Designing an antibody against a helix-turn-helix protein

The target was a helix-turn-helix motif protein from Azonexaceae, and the sequence used may be just one of its domains. The binder was an antibody Fv, with residues numbered sequentially along each chain. All structures and outcomes came from computation; none was measured in an experiment.

Target sequence: MPSALTCLARNASHSSLSGLRRLLGLSQAALAGRLGVSQPHVAQLESQADMHLGTLRRHIAALGGELELVVRFPDQRIEIVLPDNNTPHPPH

Starting design: VH: QVQLVESGGVVVQPGGSLRLSCAASGFTFSDAWMHWVRQAPGKGLEWVSLIIPRLGITHYSDSVKGRFTISRDNSKNSLYLQMNSLRTEDTALYYCAKESVGDDVTEDSFAWGQGTLVTVSS VL: QSVLTQPPSASGTPGQRVTISCSGSSANIDVLGVNWYQHLPGTAPKLLIYSNNQRPSGVPDRFSGSKSGTSASLAISGLQSEDEADYYCAATYRGRPYVFGGGTKLTVL

Here is the predicted structure of the unmutated complex.
Amino acid sequence: MPSALTCLARNASHSSLSGLRRLLGLSQAALAGRLGVSQPHVAQLESQADMHLGTLRRHIAALGGELELVVRFPDQRIEIVLPDNNTPHPPH
Amino acid sequence: QVQLVESGGVVVQPGGSLRLSCAASGFTFSDAWMHWVRQAPGKGLEWVSLIIPRLGITHYSDSVKGRFTISRDNSKNSLYLQMNSLRTEDTALYYCAKESVGDDVTEDSFAWGQGTLVTVSS
Amino acid sequence: QSVLTQPPSASGTPGQRVTISCSGSSANIDVLGVNWYQHLPGTAPKLLIYSNNQRPSGVPDRFSGSKSGTSASLAISGLQSEDEADYYCAATYRGRPYVFGGGTKLTVL
């Protein structure tokens, strides 16, 4: 089983959220507008080493992406699907 | 002034191909997030595709995925939509749209052209 | 068919307040919120509201937006004849940056 999927092989070499934002052509102000927060708040988020998964998911969505969580073992890759604890769920 | 001018819409037969163009001015095209949106006669707006700069990231609606290809040429400030395997349900007015990447959000922050009409019929 | 549901039509008289609803789900409206677009016949659409309730510079303050749970609403106060148009909500959905609602045709009586 390959250790990486096609989408991982196509990822840019950039590792920071601010770098990714700039590569996608967005100013901090434009990203703040999409998130409904202030520009200083975006600057703070881009500098954080630790953030809630819900915040990261919204951030990646505002960048036009979708957050996938992957655990890699030597012989396989398993995608983790977490419950969405940051939004109300419909009754079922 | 932001300006977007679409062209290339014609009558074409089912199964045919067509390339739409959008000429852009009044903003830094090479940094812009660019969309195609369409409106079939008597219907609402349908988002079609997005191209995000630099990394070659593209998005497509399910209705066109595999048949349409969005592309850009930054040297010509131009956006393109290659449409293959056309179907009668692809008949629509096709708009080019720019999504804001700058500091201020204005009415032009999702600016649109006037559209180009594609008719797919025998 | 859209994953965002709007009434197909709405109406009001000049000076009144009209609301237009947009019903979605946790997969769209709850992710980034809702934009609203005005589409006047024969013209390009234009942005009225972004991020649920934010008004772009240049949009009159009689346009406002709100969101409650998985539903959003556009309100137009002081209705004017020039407000006669189609109105669309839009949100992100399953990695797509935009899906549009079906649209609401607003008639000013």

The site spanned target Arg22 to Val37 and Arg57 to Gly64, helical stretches with adjoining loops, plus a loop from Asp84 to Asn86. It mixed leucines and alanines with arginines and accessible backbone. Below, binder residues are marked heavy or light, and unmarked residues belong to the target. Each variant was built on, and compared with, the current lead, initially the starting design.

1. The first variant changed heavy leucine 55 to isoleucine and heavy glycine 102 to tyrosine. The leucine had packed against Leu23, and the glycine backbone had hydrogen-bonded to Ser27. Computed binding stayed about level, and neither change was kept. The isoleucine rested on Leu24 instead, while the tyrosine lost the hydrogen bond and only grazed Ser27, Ala29 and Ala30. One hydrophobic contact seemed to substitute for another, and the large ring found little to hold.

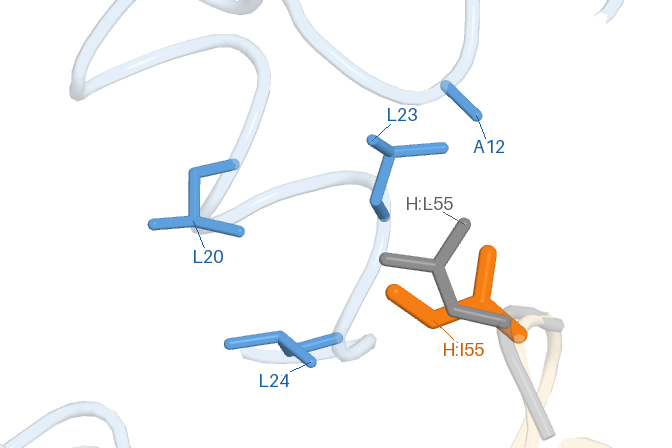
Heavy leucine 55 to isoleucine near Leu23 and Leu24, with the old side chain gray, the new one orange and target residues blue. Only one of the repeated predictions is pictured each time, with dashes for its possible hydrogen bonds; the text goes by what most predictions agree on, which may be fewer bonds.

2. Heavy isoleucine 52, which lay against Leu24 from CDR-H2, was changed to arginine. This variant was predicted to bind more weakly and was dropped. It could not be placed reliably on the target, so its contacts were unknown. A long, charged side chain was probably a poor partner for a leucine surface.

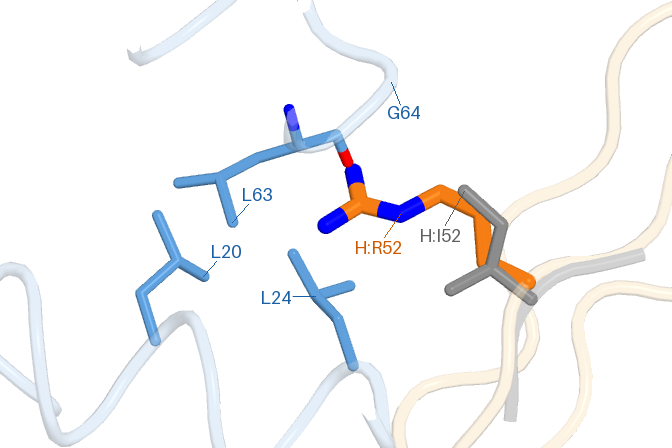
Heavy isoleucine 52 to arginine, laid onto the earlier design's pose, with Leu20, Leu24, Leu63 and Gly64.

3. In CDR-L3, light arginine 94 to valine replaced a side chain that only brushed Glu66. Computed binding went up sharply, and this variant became the current lead. The valine packed against Arg57 and Arg58, and the pose shifted. Light Leu32 reached Leu35, and light Gly33 formed backbone-to-backbone hydrogen bonds with Arg34 and Leu35, although heavy Asp103 left Ala29. Removing a positive charge near target arginines probably relieved repulsion, while valine could lie against the nonpolar parts of their side chains.

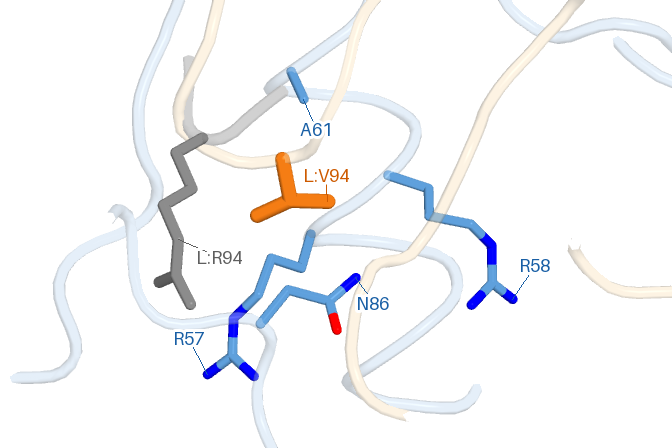
Light arginine 94 to valine with Arg57, Arg58, Ala61 and Asn86, the old binder laid onto the new pose.

4. Heavy glutamate 99 to glycine was paired with light asparagine 28 to aspartate. The glutamate had formed a salt bridge with Arg34, whereas the asparagine had no lasting contact. The calculation strongly disfavored the pair, and the lead stood. Neither new residue engaged the target, the pose moved, and heavy Val101 lost its packing on Leu26 and its hydrogen bonds to Ser27. The missing salt bridge was the likelier cause, since it may have anchored CDR-H3, but the changes were not tested separately.

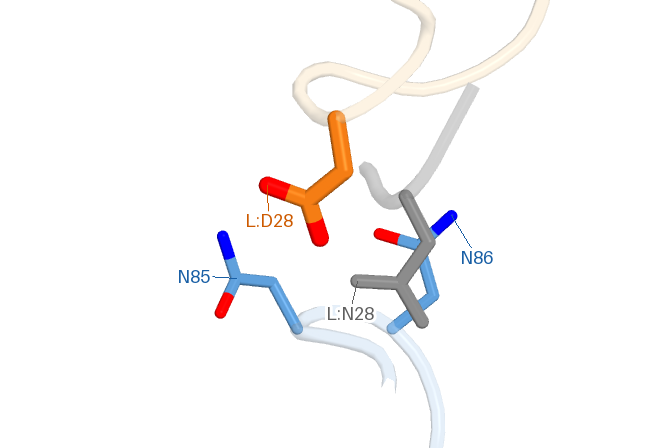
Light asparagine 28 to aspartate, with Asn85 and Asn86.

5. Next came light glycine 33 to lysine and light arginine 96 to leucine. The glycine had bonded to the backbone of Arg34 and Leu35; the arginine had no consistent partner. The result was expected to be a much weaker binder and was discarded. No dependable model of the complex emerged. Backbones must approach closely to hydrogen-bond, so a lysine may have been too bulky there, though the other change could also have contributed.

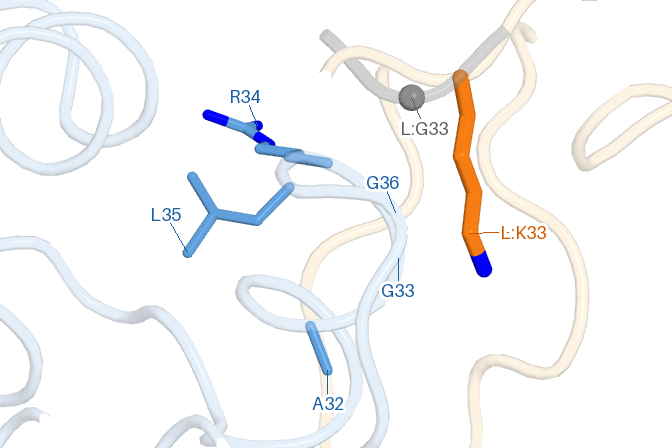
Light glycine 33 to lysine, with the target segment from Ala32 to Gly36.

6. Heavy isoleucine 52 to threonine and heavy glycine 102 to serine altered the residue resting on Leu24 and one whose backbone bonded to Ser27. Computed binding fell steeply, so the lead was unchanged. The variant's position on the target was uncertain. Because heavy position 102 had accepted tyrosine in variant 1, albeit in an earlier design, suspicion fell more on the threonine, which is smaller and more polar than isoleucine.

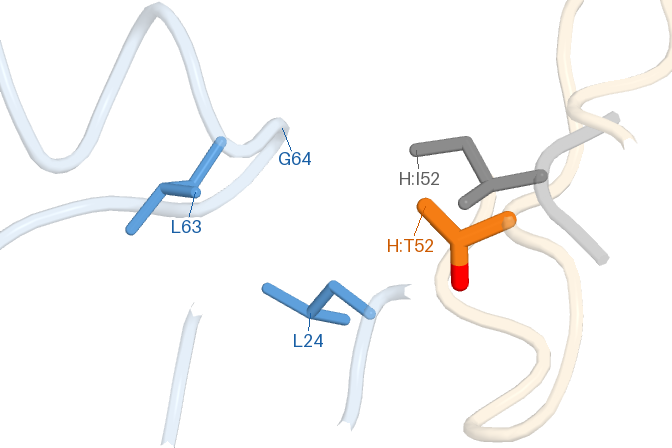
Heavy isoleucine 52 to threonine, with Leu24, Leu63 and Gly64.

7. This variant combined light asparagine 52 to leucine with light glycine 95 to lysine. The asparagine had hydrogen-bonded to the backbone of Gly36, and the glycine had made no regular contact. It was predicted to bind more weakly and was set aside. The leucine found no stable partner, the lysine merely skimmed Asn86, and light Val94 lost its packing on Arg58. Either change might have been responsible: a leucine side chain cannot hydrogen-bond, and the lysine may have disturbed its neighbor.

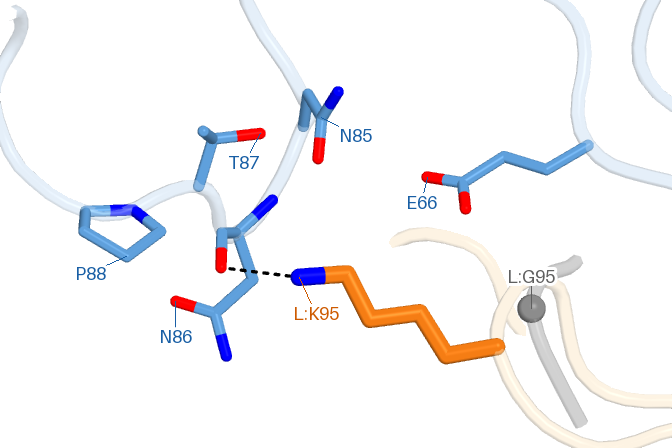
Light glycine 95 to lysine, with Glu66 and the target segment from Asn85 to Pro88.

8. Heavy tryptophan 33 to methionine came with heavy valine 101 to isoleucine. The tryptophan had hydrogen-bonded to the Leu24 backbone and packed against Leu26, Arg34 and Leu63. The valine had touched Leu26 and bonded through its backbone to Ser27. The pair was heavily disfavored by the calculation and went no further. No trustworthy pose was obtained. Methionine lacks both the broad ring and the hydrogen-bond donor of tryptophan, a plausible explanation, although crowding by isoleucine could not be excluded.

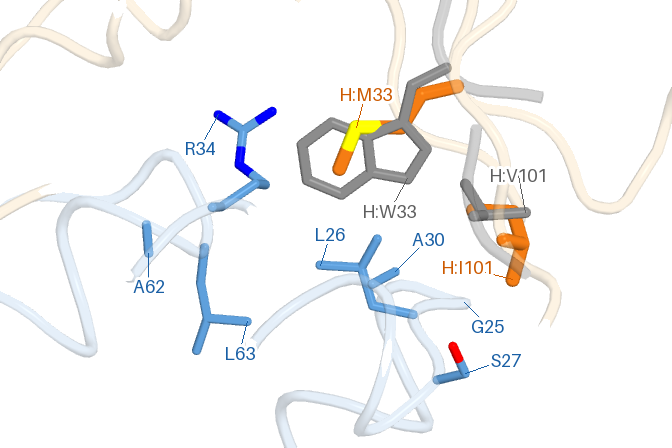
Heavy valine 101 to isoleucine and heavy tryptophan 33 to methionine, with target residues including Leu26, Ser27, Arg34 and Leu63.

9. Heavy isoleucine 52 to valine shortened the side chain facing Leu24 by one carbon. Computed binding went down, and isoleucine was retained. Valine still packed against Leu24, and heavy Trp33 and heavy Pro53 now did too, so the contacts did not explain the decline. Taken with the arginine and threonine variants, it suggested that this spot preferred both the size and the hydrophobicity of isoleucine.

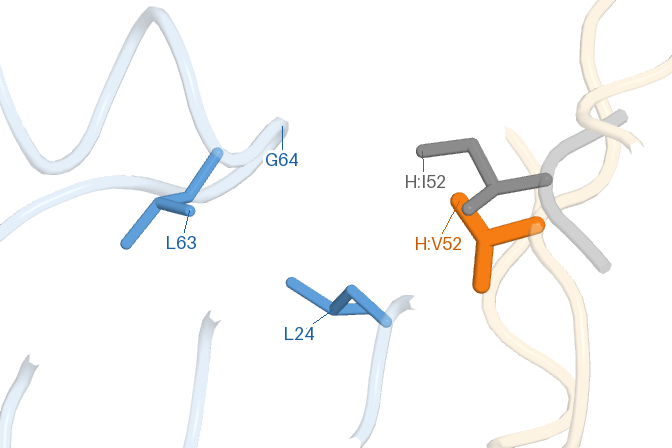
Heavy isoleucine 52 to valine, with Leu24, Leu63 and Gly64.

10. The same shortening was made nearby with heavy isoleucine 57 to valine, where the old residue had faint contact with Leu24 and Gly64. Predicted binding was essentially unchanged, and the lead remained. Valine kept only a glancing touch on Gly64. This position apparently lay at the rim, where one carbon mattered little.

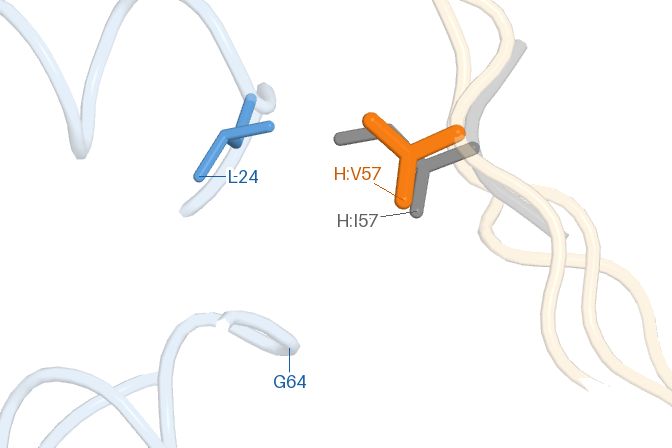
Heavy isoleucine 57 to valine, with Leu24 and Gly64.

11. Heavy arginine 54 to serine was combined with light glycine 33 to leucine. The arginine had hydrogen-bonded to the Arg22 backbone and leaned on Gly25, while the glycine had paired with the backbone of Arg34 and Leu35. The variant was predicted to bind far more weakly and was not kept. Its binding arrangement could not be modelled with confidence. Both lysine and leucine at light position 33 had now accompanied large losses, consistent with a lack of room, but neither was tested alone, and serine's short reach may also have mattered.

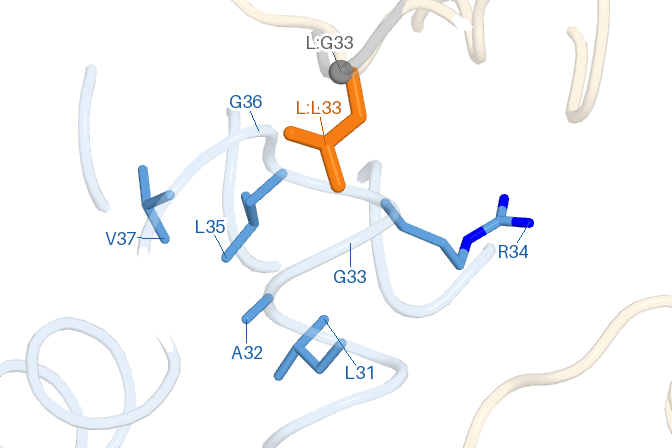
Light glycine 33 to leucine, laid onto the earlier design's pose, with the target segment from Leu31 to Val37.

12. Heavy proline 53 to phenylalanine was made alongside heavy valine 101 to threonine. The proline had scarcely reached Leu24; the valine had packed on Leu26 and bonded through its backbone to Ser27. The calculation favored this variant, which took over as the current lead. Threonine, similar in shape to valine, preserved those contacts, while phenylalanine made no persistent ones. Elsewhere, heavy Arg54 settled against Leu24 and heavy Val105 against Ala29 and Ala30, and heavy Asp103 lost a hydrogen bond to Ser27. The gain may have come from loop rearrangement and could not be assigned to either change.

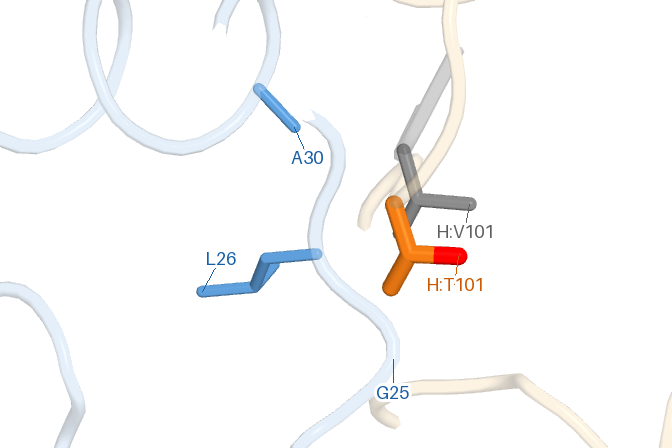
Heavy valine 101 to threonine, with Gly25, Leu26 and Ala30.

13. Light threonine 92 to proline and light tyrosine 93 to isoleucine altered adjacent CDR-L3 residues. The threonine had hydrogen-bonded to Arg34 and packed on Ala61, and the tyrosine had only grazed Ala61 and Asn86. This design was expected to be a stronger binder, and both changes were carried forward. Proline packed against Arg34, isoleucine just brushed Ala61, and the backbone of light Pro97 gained a hydrogen bond to Arg34. Light Ile29 and light Asp30 lost backbone hydrogen bonds to Asn85 and Asn86, respectively. Proline may have shaped the loop around Arg34, though its effect was not isolated.

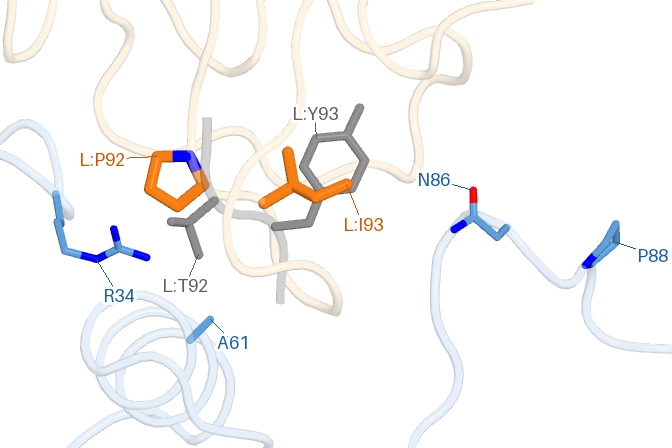
Light threonine 92 to proline and light tyrosine 93 to isoleucine, with Arg34, Ala61, Asn86 and Pro88.

14. In CDR-L1, light alanine 27 to valine accompanied light aspartate 30 to threonine. The alanine had no settled contact, while the aspartate had packed against Arg58 and formed a salt bridge with it. Computed binding hardly moved, and the current lead stayed. Valine remained unengaged, and threonine kept the packing without the charge pair. This salt bridge therefore appeared dispensable.

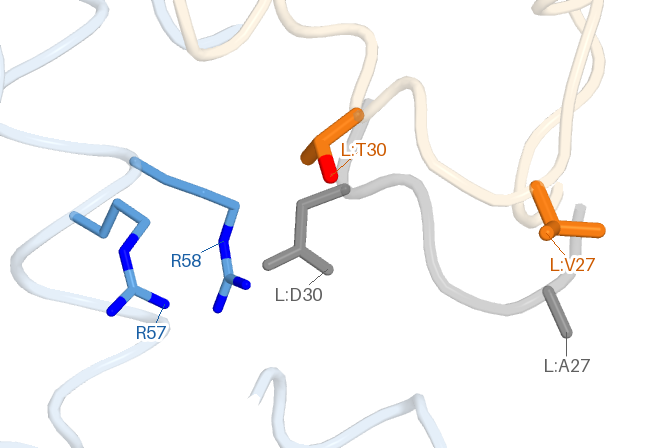
Light aspartate 30 to threonine and light alanine 27 to valine, with Arg57 and Arg58.

15. Light proline 92, resting against Arg34, was changed to glutamate. The variant was predicted to bind much more weakly and was rejected. Glutamate kept the packing and added a salt bridge to Arg34, but light Pro97 lost its backbone hydrogen bond there and light Leu32 came off Ala61. Arg34 already had heavy Glu99 as a partner, so another acid may have been costly to accommodate and may have distorted the loop.

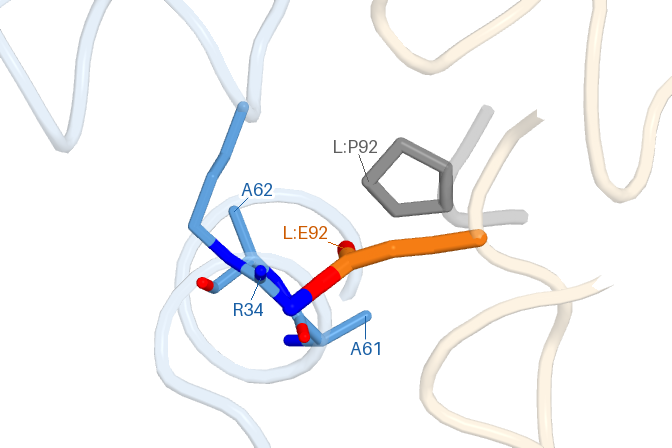
Light proline 92 to glutamate, with Arg34, Ala61 and Ala62.

The best design overall was variant 13, predicted to bind far more tightly than the start, with a confidently modelled interface. It carried heavy Phe53 and Thr101 and light Pro92, Ile93 and Val94.

Final design: VH: QVQLVESGGVVVQPGGSLRLSCAASGFTFSDAWMHWVRQAPGKGLEWVSLIIFRLGITHYSDSVKGRFTISRDNSKNSLYLQMNSLRTEDTALYYCAKESTGDDVTEDSFAWGQGTLVTVSS VL: QSVLTQPPSASGTPGQRVTISCSGSSANIDVLGVNWYQHLPGTAPKLLIYSNNQRPSGVPDRFSGSKSGTSASLAISGLQSEDEADYYCAAPIVGRPYVFGGGTKLTVL

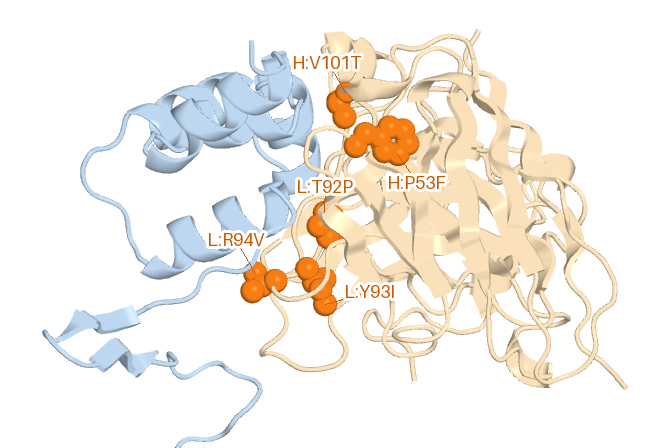
The final complex, with the target pale blue, the binder pale orange and side chains that differ from the start as orange spheres.

The predictions favored a binder that surrounded Arg34, with an acid at heavy 99, proline at light 92, and backbone hydrogen bonds from light Gly33 and light Pro97. On the target's leucine-rich surface they favored tryptophan at heavy 33, isoleucine at heavy 52, and a small branched residue at heavy 101, where threonine featured in the best design. Beside Arg57 and Arg58, the clearest single gain came from nonpolar valine at light 94. Keeping light Asn52 to bond with the Gly36 backbone also looked preferable, whereas heavy 57 and light 30 appeared tolerant.

The calculation disfavored arginine at light 94, glutamate at light 92, and smaller or charged residues at heavy 52. On the less direct evidence of paired changes, it also argued against bulk at light 33 and against removing heavy Trp33 or heavy Glu99.